# Stepwise changes to a nanobody against a Gluconobacter HTH protein

The target is an HTH cro/C1-type domain-containing protein from Gluconobacter.

Target sequence: MPNLTKIIARNVKALRLERDLTISIFAAKAFLSEELVSEIEEGIHRPTPEELLQISEAFQISPSRLLSDH

Starting nanobody, numbered sequentially along the chain: QVQLQESGGGLVQAGGSLRLSCAASGSISSNDIMGWYRQAPGKEREFVAGINGSGKAVYADSVKGRFTISRDNAKNTVYLQMNSLKPEDTAVYYCAVLKFSTDGGGINWGGVRDYWGQGTQVTVSS

Folding the sequences together gives this model.
């Protein structure tokens, strides 16, 4: 079962909440739409490699941490 | 499968510049993310900059405006131009690749792996 989309969803949501960011503020920081962020966090949208870069910059982490099951 | 070799580190005075290079052996595609990380003594390794094959670059806030990442796809090489260096930039700099495998026209997400270089020392003296 390919659960990488769900792993990313969990990590993005956890990191956003850890930093006390709303979806609106995080989306602005990442240059993504609020709808796309919501779909990522719901496990509906699998981020492209470019979107992973944008998310990693917004969180100030490596892109590989977004893919980590830990 | 992929081996990474950093070069270009050294000792430089504050305000100076260095250019780091990292050559990858093996297959690197446009979907793969190449990047730079650093680790100062007694600190955790931190993200510095990342870039994909189309040239989309991202930066840690601490280096934005001073560092520039670039990539030469023909040479499978990523560069980090470091300007206006400060003593707090002193660290071992690591090159890394987040590799997205492909099979027949799509990304094989089950085969995503990262690869790391051995690091190069950058020392910025005041």
């Amino acid at each position: 079962m390919p659960n990488l989309t769900k792993i990313i969803a969990r990590n993005v949501k956890a990191l956003r909440l850890e930093r006390d960011l709303t979806i609106s503020i995080f989306a602005a920081k990442a240059f993504l739409s609020e709808e796309l962020v919501s779909e990522i966090e719901e496990g509906i949208h699998r981020p492209t490699p470019e979107e992973l870069l944008q998310i990693s910059e917004a969180f100030q982490i490596s892109p590989s941490r977004l893919l980590s099951d830990h | 499968q992929v081996q990474l070799q950093e070069s270009g580190g050294g000792l430089v005075q504050a305000g100076g510049s260095l250019r780091l290079s990292c050559a990858a052996s093996g297959s690197i595609s446009s979907n793969d993310i190449m990047g730079w990380y650093r680790q100062a003594p007694g600190k955790e390794r931190e993200f510095v900059a990342g870039i994909n094959g189309s040239g989309k670059a991202v930066y840690a806030d601490s280096v934005k405006g001073r560092f520039t990442i670039s990539r030469d796809n023909a040479k499978n090489t990523v560069y980090l131009q470091m300007n206006s260096l400060k003593p707090e930039d002193t660290a071992v700099y690591y090159c890394a690749v987040l590799k997205f495998s492909t099979d027949g026209g799509g990304i094989n997400w089950g085969g995503v792996r990262d690869y790391w270089g051995q690091g190069t020392q950058v020392t910025v003296s005041s």

All structures and binding effects here are model predictions, and experiments might show otherwise.

## 1. W109→M

This CDR3 change is predicted to weaken binding. In the parent, here the starting design, W109 rests against target L4 and R46. The variant cannot be placed reliably on the target, so its contacts are unknown. A flexible methionine probably cannot replace the broad, flat indole surface.

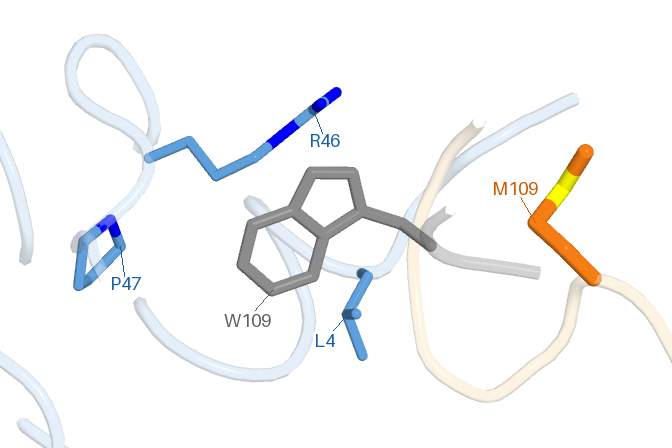
W109→M overlaid on the parent's pose near target L4, R46 and P47, with the old side chain gray, the new one orange and target residues blue. Here and below, any dashes link polar atoms that lie close in one sampled model; the text goes by what most predictions agree on, which may be fewer bonds.

## 2. I33→V

Predicted affinity decreases with this CDR1 change. I33 meets a nonpolar patch formed by target P49, L53 and P63. Valine is one carbon shorter and may underfill it, though the modelled complex is too uncertain to confirm this.

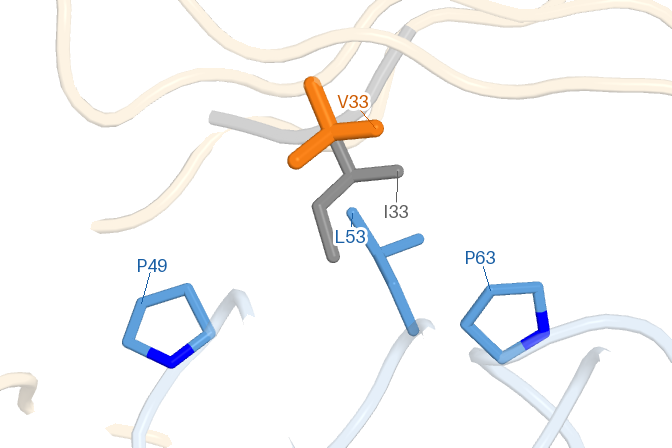
I33→V beside target P49, L53 and P63.

## 3. V58→L/Y59→S

Changing these CDR2 neighbours is predicted to destabilize the complex. V58 lies against target L53 and E57, while Y59 makes backbone hydrogen bonds to target E57 and Q60. No dependable binding geometry emerges for the variant, and either change could be responsible.

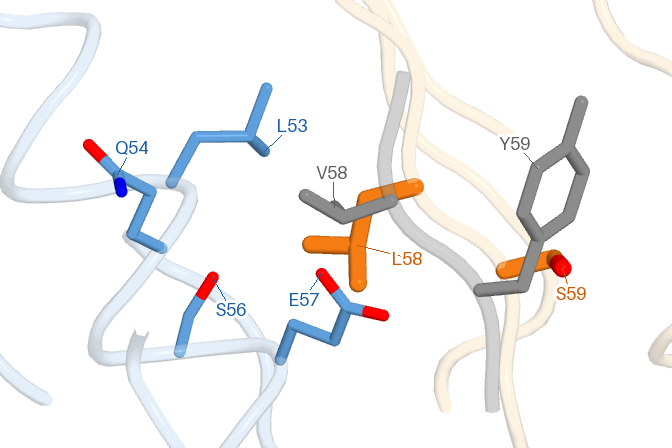
V58→L/Y59→S with target L53, Q54, S56 and E57.

## 4. I33→F/F100→Y

This CDR1 and CDR3 pair gives a predicted loss. The parent's I33 and F100 share target P49, with F100 also reaching L52 and L67. A ring at 33 might crowd the patch, or a hydroxyl at 100 might lack a polar partner, but the variant's placement is unresolved.

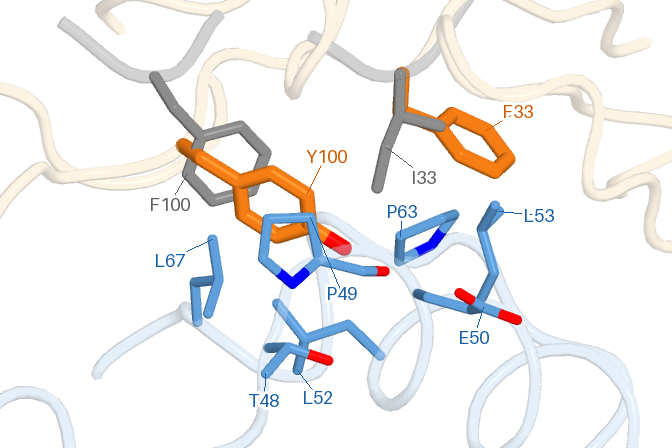
I33→F/F100→Y overlaid on the parent's pose, with target P49, L52, L53, P63 and L67 among the residues shown.

## 5. V112→W

This CDR3 change is predicted to strengthen binding greatly. Valine touches only target L67, whereas tryptophan spans L4 and L67, plausibly burying more hydrophobic surface on these two helical leucines.

In the framework, Y37 and D61 gain hydrogen bonds to target S62 and Q60 respectively, and K64 settles against target E57. I33 loses its contact with target P63. The variant becomes the parent.

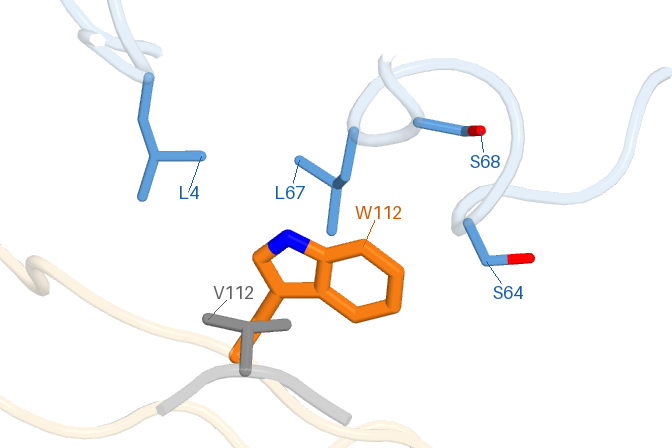
V112→W near target L4, S64, L67 and S68.

## 6. Y59→P

Predicted affinity decreases sharply with proline in CDR2, and the variant has no reliable docked arrangement. The parent's Y59 binds target E57 and Q60 through its backbone. Proline lacks an amide hydrogen and restricts backbone angles, so it probably disrupts that pairing.

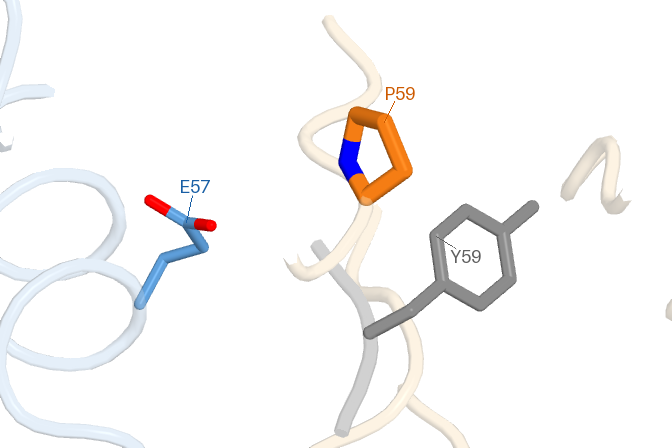
Y59→P next to target E57.

## 7. W112→L

The result is a large predicted loss. W112 covers target L4 and L67, while leucine's contacts cannot be assigned with confidence. With both valine and leucine faring worse than tryptophan, this CDR3 position appears to need a large surface as well as hydrophobicity.

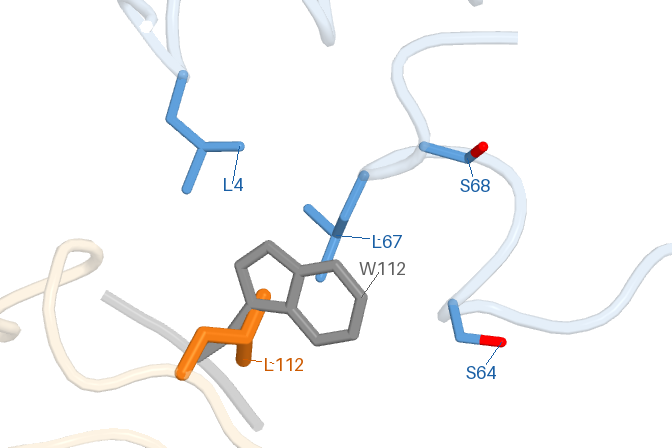
W112→L near target L4, S64, L67 and S68.

## 8. V58→Y/F100→W

Enlarging these CDR2 and CDR3 residues is predicted to destabilize the complex severely. V58 normally sits on target L53 and E57, and F100 on target P49, L52 and L67. Crowding at either site is plausible, but the model offers no trustworthy structure in which to check.

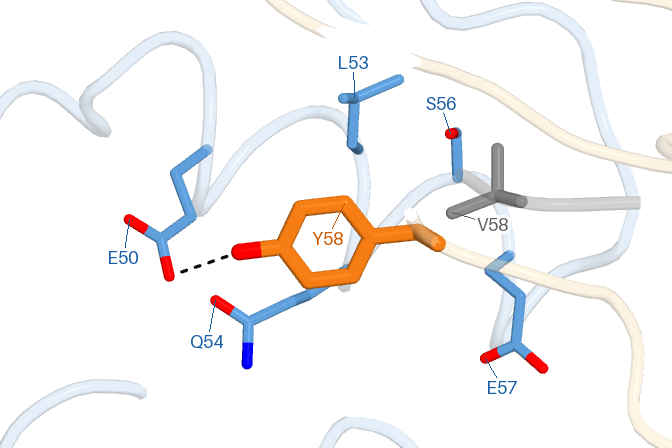
The V58→Y change with target E50, L53, Q54, S56 and E57.

## 9. Y59→N

Asparagine is predicted to weaken binding substantially. It keeps the backbone hydrogen bond to target E57 but loses the one to Q60. New contacts elsewhere, I33 with target P49 and a hydrogen bond from W112 to the backbone of target L67, do not make up the difference. The tyrosine ring may help hold this part of CDR2 in position, even though its target contacts are through the backbone.

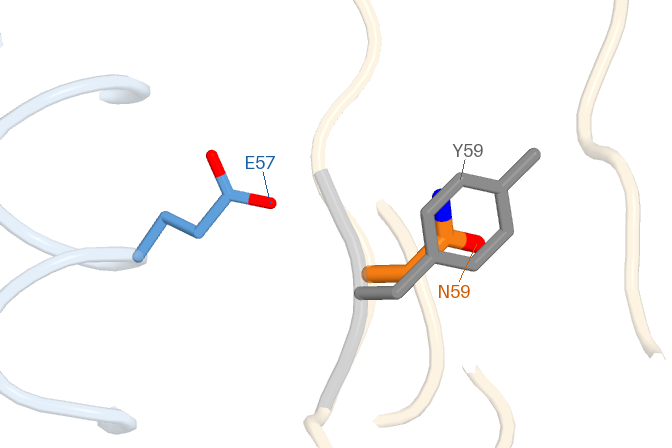
Y59→N next to target E57.

## 10. I107→G/D114→E

These CDR3 changes give a predicted gain. Neither I107 nor D114 has a persistent target contact in the parent, and G107 has none either. E114, one methylene longer than aspartate, forms a hydrogen bond with target S64.

That bond is a plausible source of the gain, although glycine could also alter the loop and the two effects are not separated. The three framework contacts gained in step 5 disappear. Both changes are carried forward.

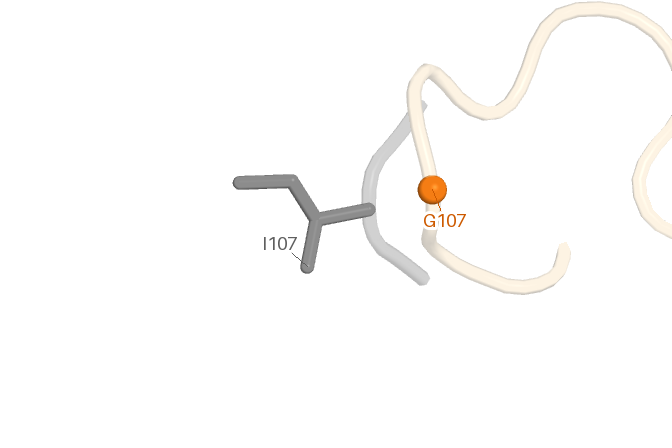
The I107→G change, with no target residue close enough to show.

## 11. N52→K

Predicted affinity decreases with this CDR2 change. N52 hydrogen-bonds to target E50 and touches L53. Lysine lies along P49, E50 and L53 but forms neither that bond nor a salt bridge. A short polar group seems to suit this spot better than a long, oppositely charged one.

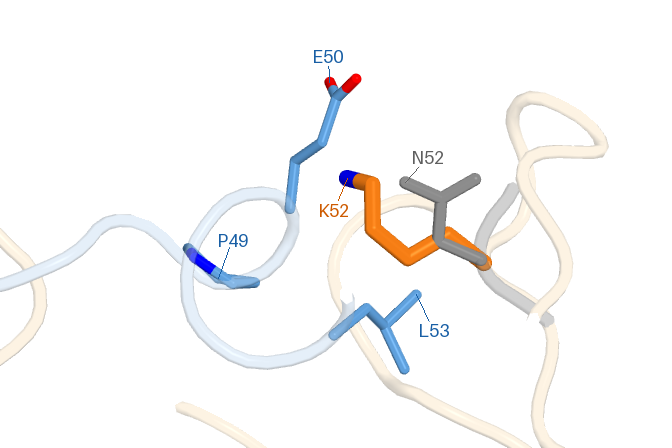
N52→K with target P49, E50 and L53.

## 12. Y59→H/L98→Y

This CDR2 and CDR3 pair is predicted to weaken binding markedly. H59 loses the backbone bonds to target E57 and Q60. L98 contacts target P63, S64 and L67, whereas Y98 keeps only S64.

The hydrogen bonds from N52 to target E50 and from E114 to target S64 also vanish, while I33 gains target P49. Both changed sites lose contacts, so neither alone can be blamed.

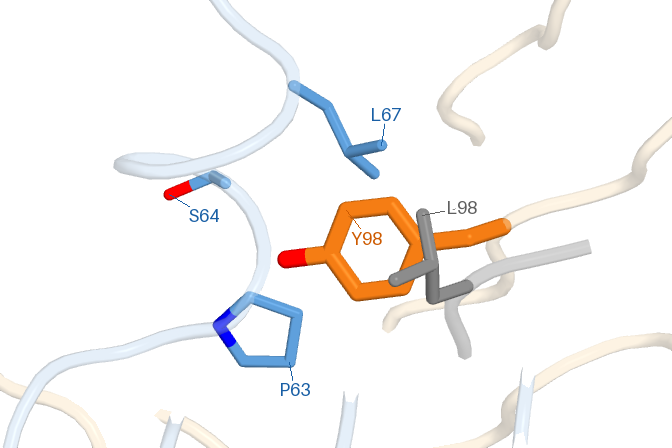
The L98→Y change with target P63, S64 and L67.

## 13. F100→G

Removing this CDR3 side chain brings a large predicted loss. F100 lies on target P49 and L52 in the parent, and glycine makes no lasting contact. W109 also loses target L4 and I8, and N52 loses its bond to target E50. The phenyl ring therefore seems both to cover nonpolar surface and to support other contacts.

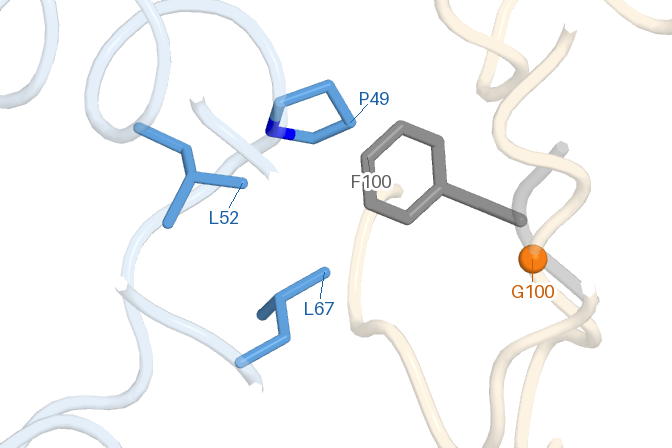
F100→G with target P49, L52 and L67.

## 14. G110→E

Predicted affinity increases with this CDR3 change, and the variant becomes the parent. Glycine and glutamate both only graze target L4 and R46, so the contacts do not explain the gain. Long-range attraction to R46 or a less flexible loop is possible, but no salt bridge appears.

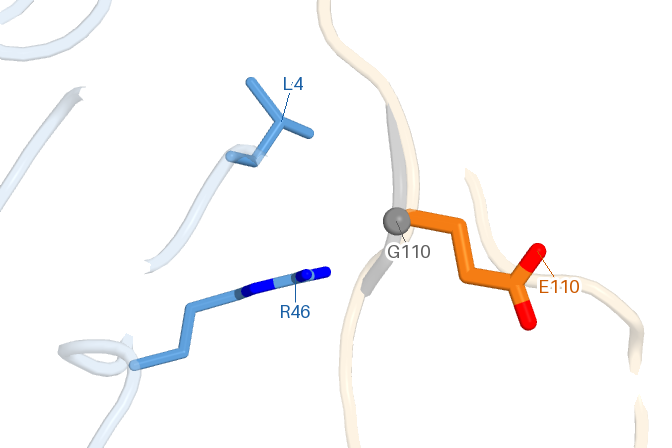
G110→E near target L4 and R46.

## 15. E114→Y

Tyrosine at this CDR3 position is predicted to destabilize the complex strongly. It touches target S64 without making glutamate's hydrogen bond. L98 loses target P63 and S64, and framework F47 loses target I61, although D61 regains a hydrogen bond to target Q60. The ring may be displacing neighbouring packing as well as removing a polar link.

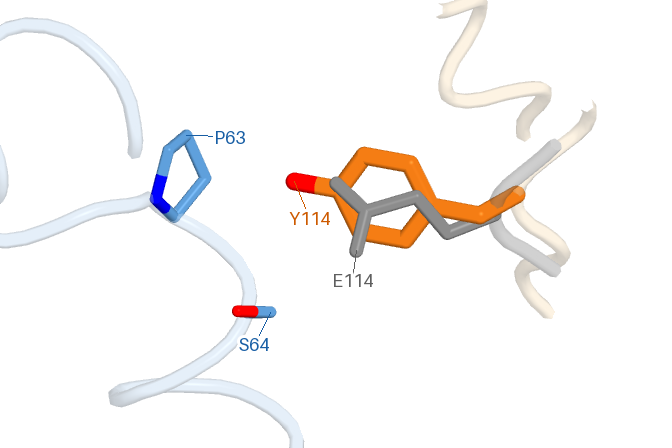
E114→Y beside target P63 and S64.

## 16. K56→L/L98→F

Predicted affinity decreases steeply. In CDR2, L56 keeps lysine's contact with target E50 and adds L53, but removes a positive charge beside that glutamate. In CDR3, F98 retains only S64 of leucine's three target partners.

F47 loses target P63, and the hydrogen bonds from N52 and E114 disappear. The resemblance to step 12 suggests that a ring fits poorly at 98, although neither step tests this alone.

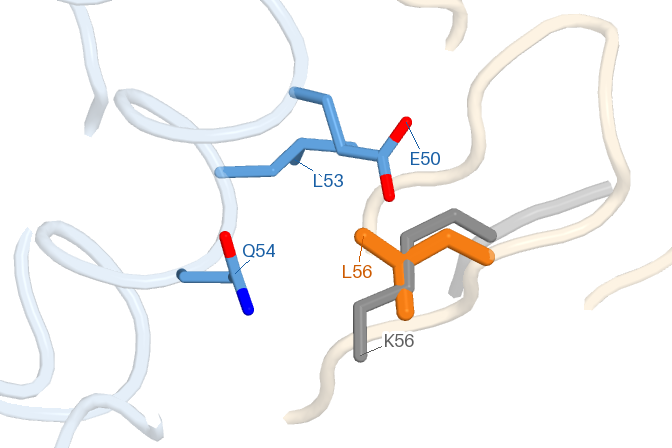
The K56→L change with target E50, L53 and Q54.

## What the predictions favor for this target

The best design comes from step 14 and carries I107→G/G110→E/V112→W/D114→E. Its interface is modelled with confidence, and its predicted binding is much stronger than that of the starting design.

Final sequence: QVQLQESGGGLVQAGGSLRLSCAASGSISSNDIMGWYRQAPGKEREFVAGINGSGKAVYADSVKGRFTISRDNAKNTVYLQMNSLKPEDTAVYYCAVLKFSTDGGGGNWEGWREYWGQGTQVTVSS

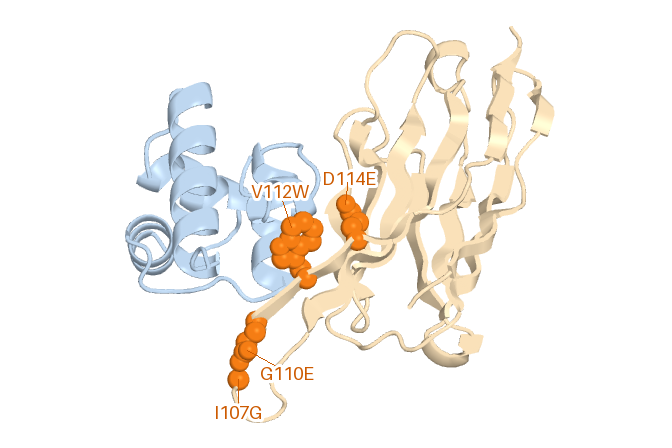
The final complex, with the target pale blue, the nanobody pale orange and side chains that differ from the start as orange spheres.

The predictions favor broad hydrophobic coverage of the target's helices by CDR3. W109 contacts target L4, I8, R46, P49, L52 and L67 and hydrogen-bonds with R46 and P47. W112 spans target L4 and L67, and F100 covers P49, L52 and L67. Moderately sized aliphatic residues appear to suit the adjoining surface: I33 on target L53 and P63, V58 on L53 and E57, and L98 on P63, S64 and L67. Framework Y37 and F47 extend this packing around target S62.

The favored polar contacts are N52 with target E50, E114 with target S64, the Y59 backbone with target E57 and Q60, D61 with target Q60, and a K64 salt bridge with target E57. Glutamate is also preferred to glycine at 110, for reasons that remain unclear.

The predictions argue against smaller side chains at 33, 100, 109 and 112, against replacing Y59, and against lysine at 52 or tyrosine at 114. Extra bulk at 33, 58, 98 and 100 also looks unfavorable, though that evidence comes only from paired changes.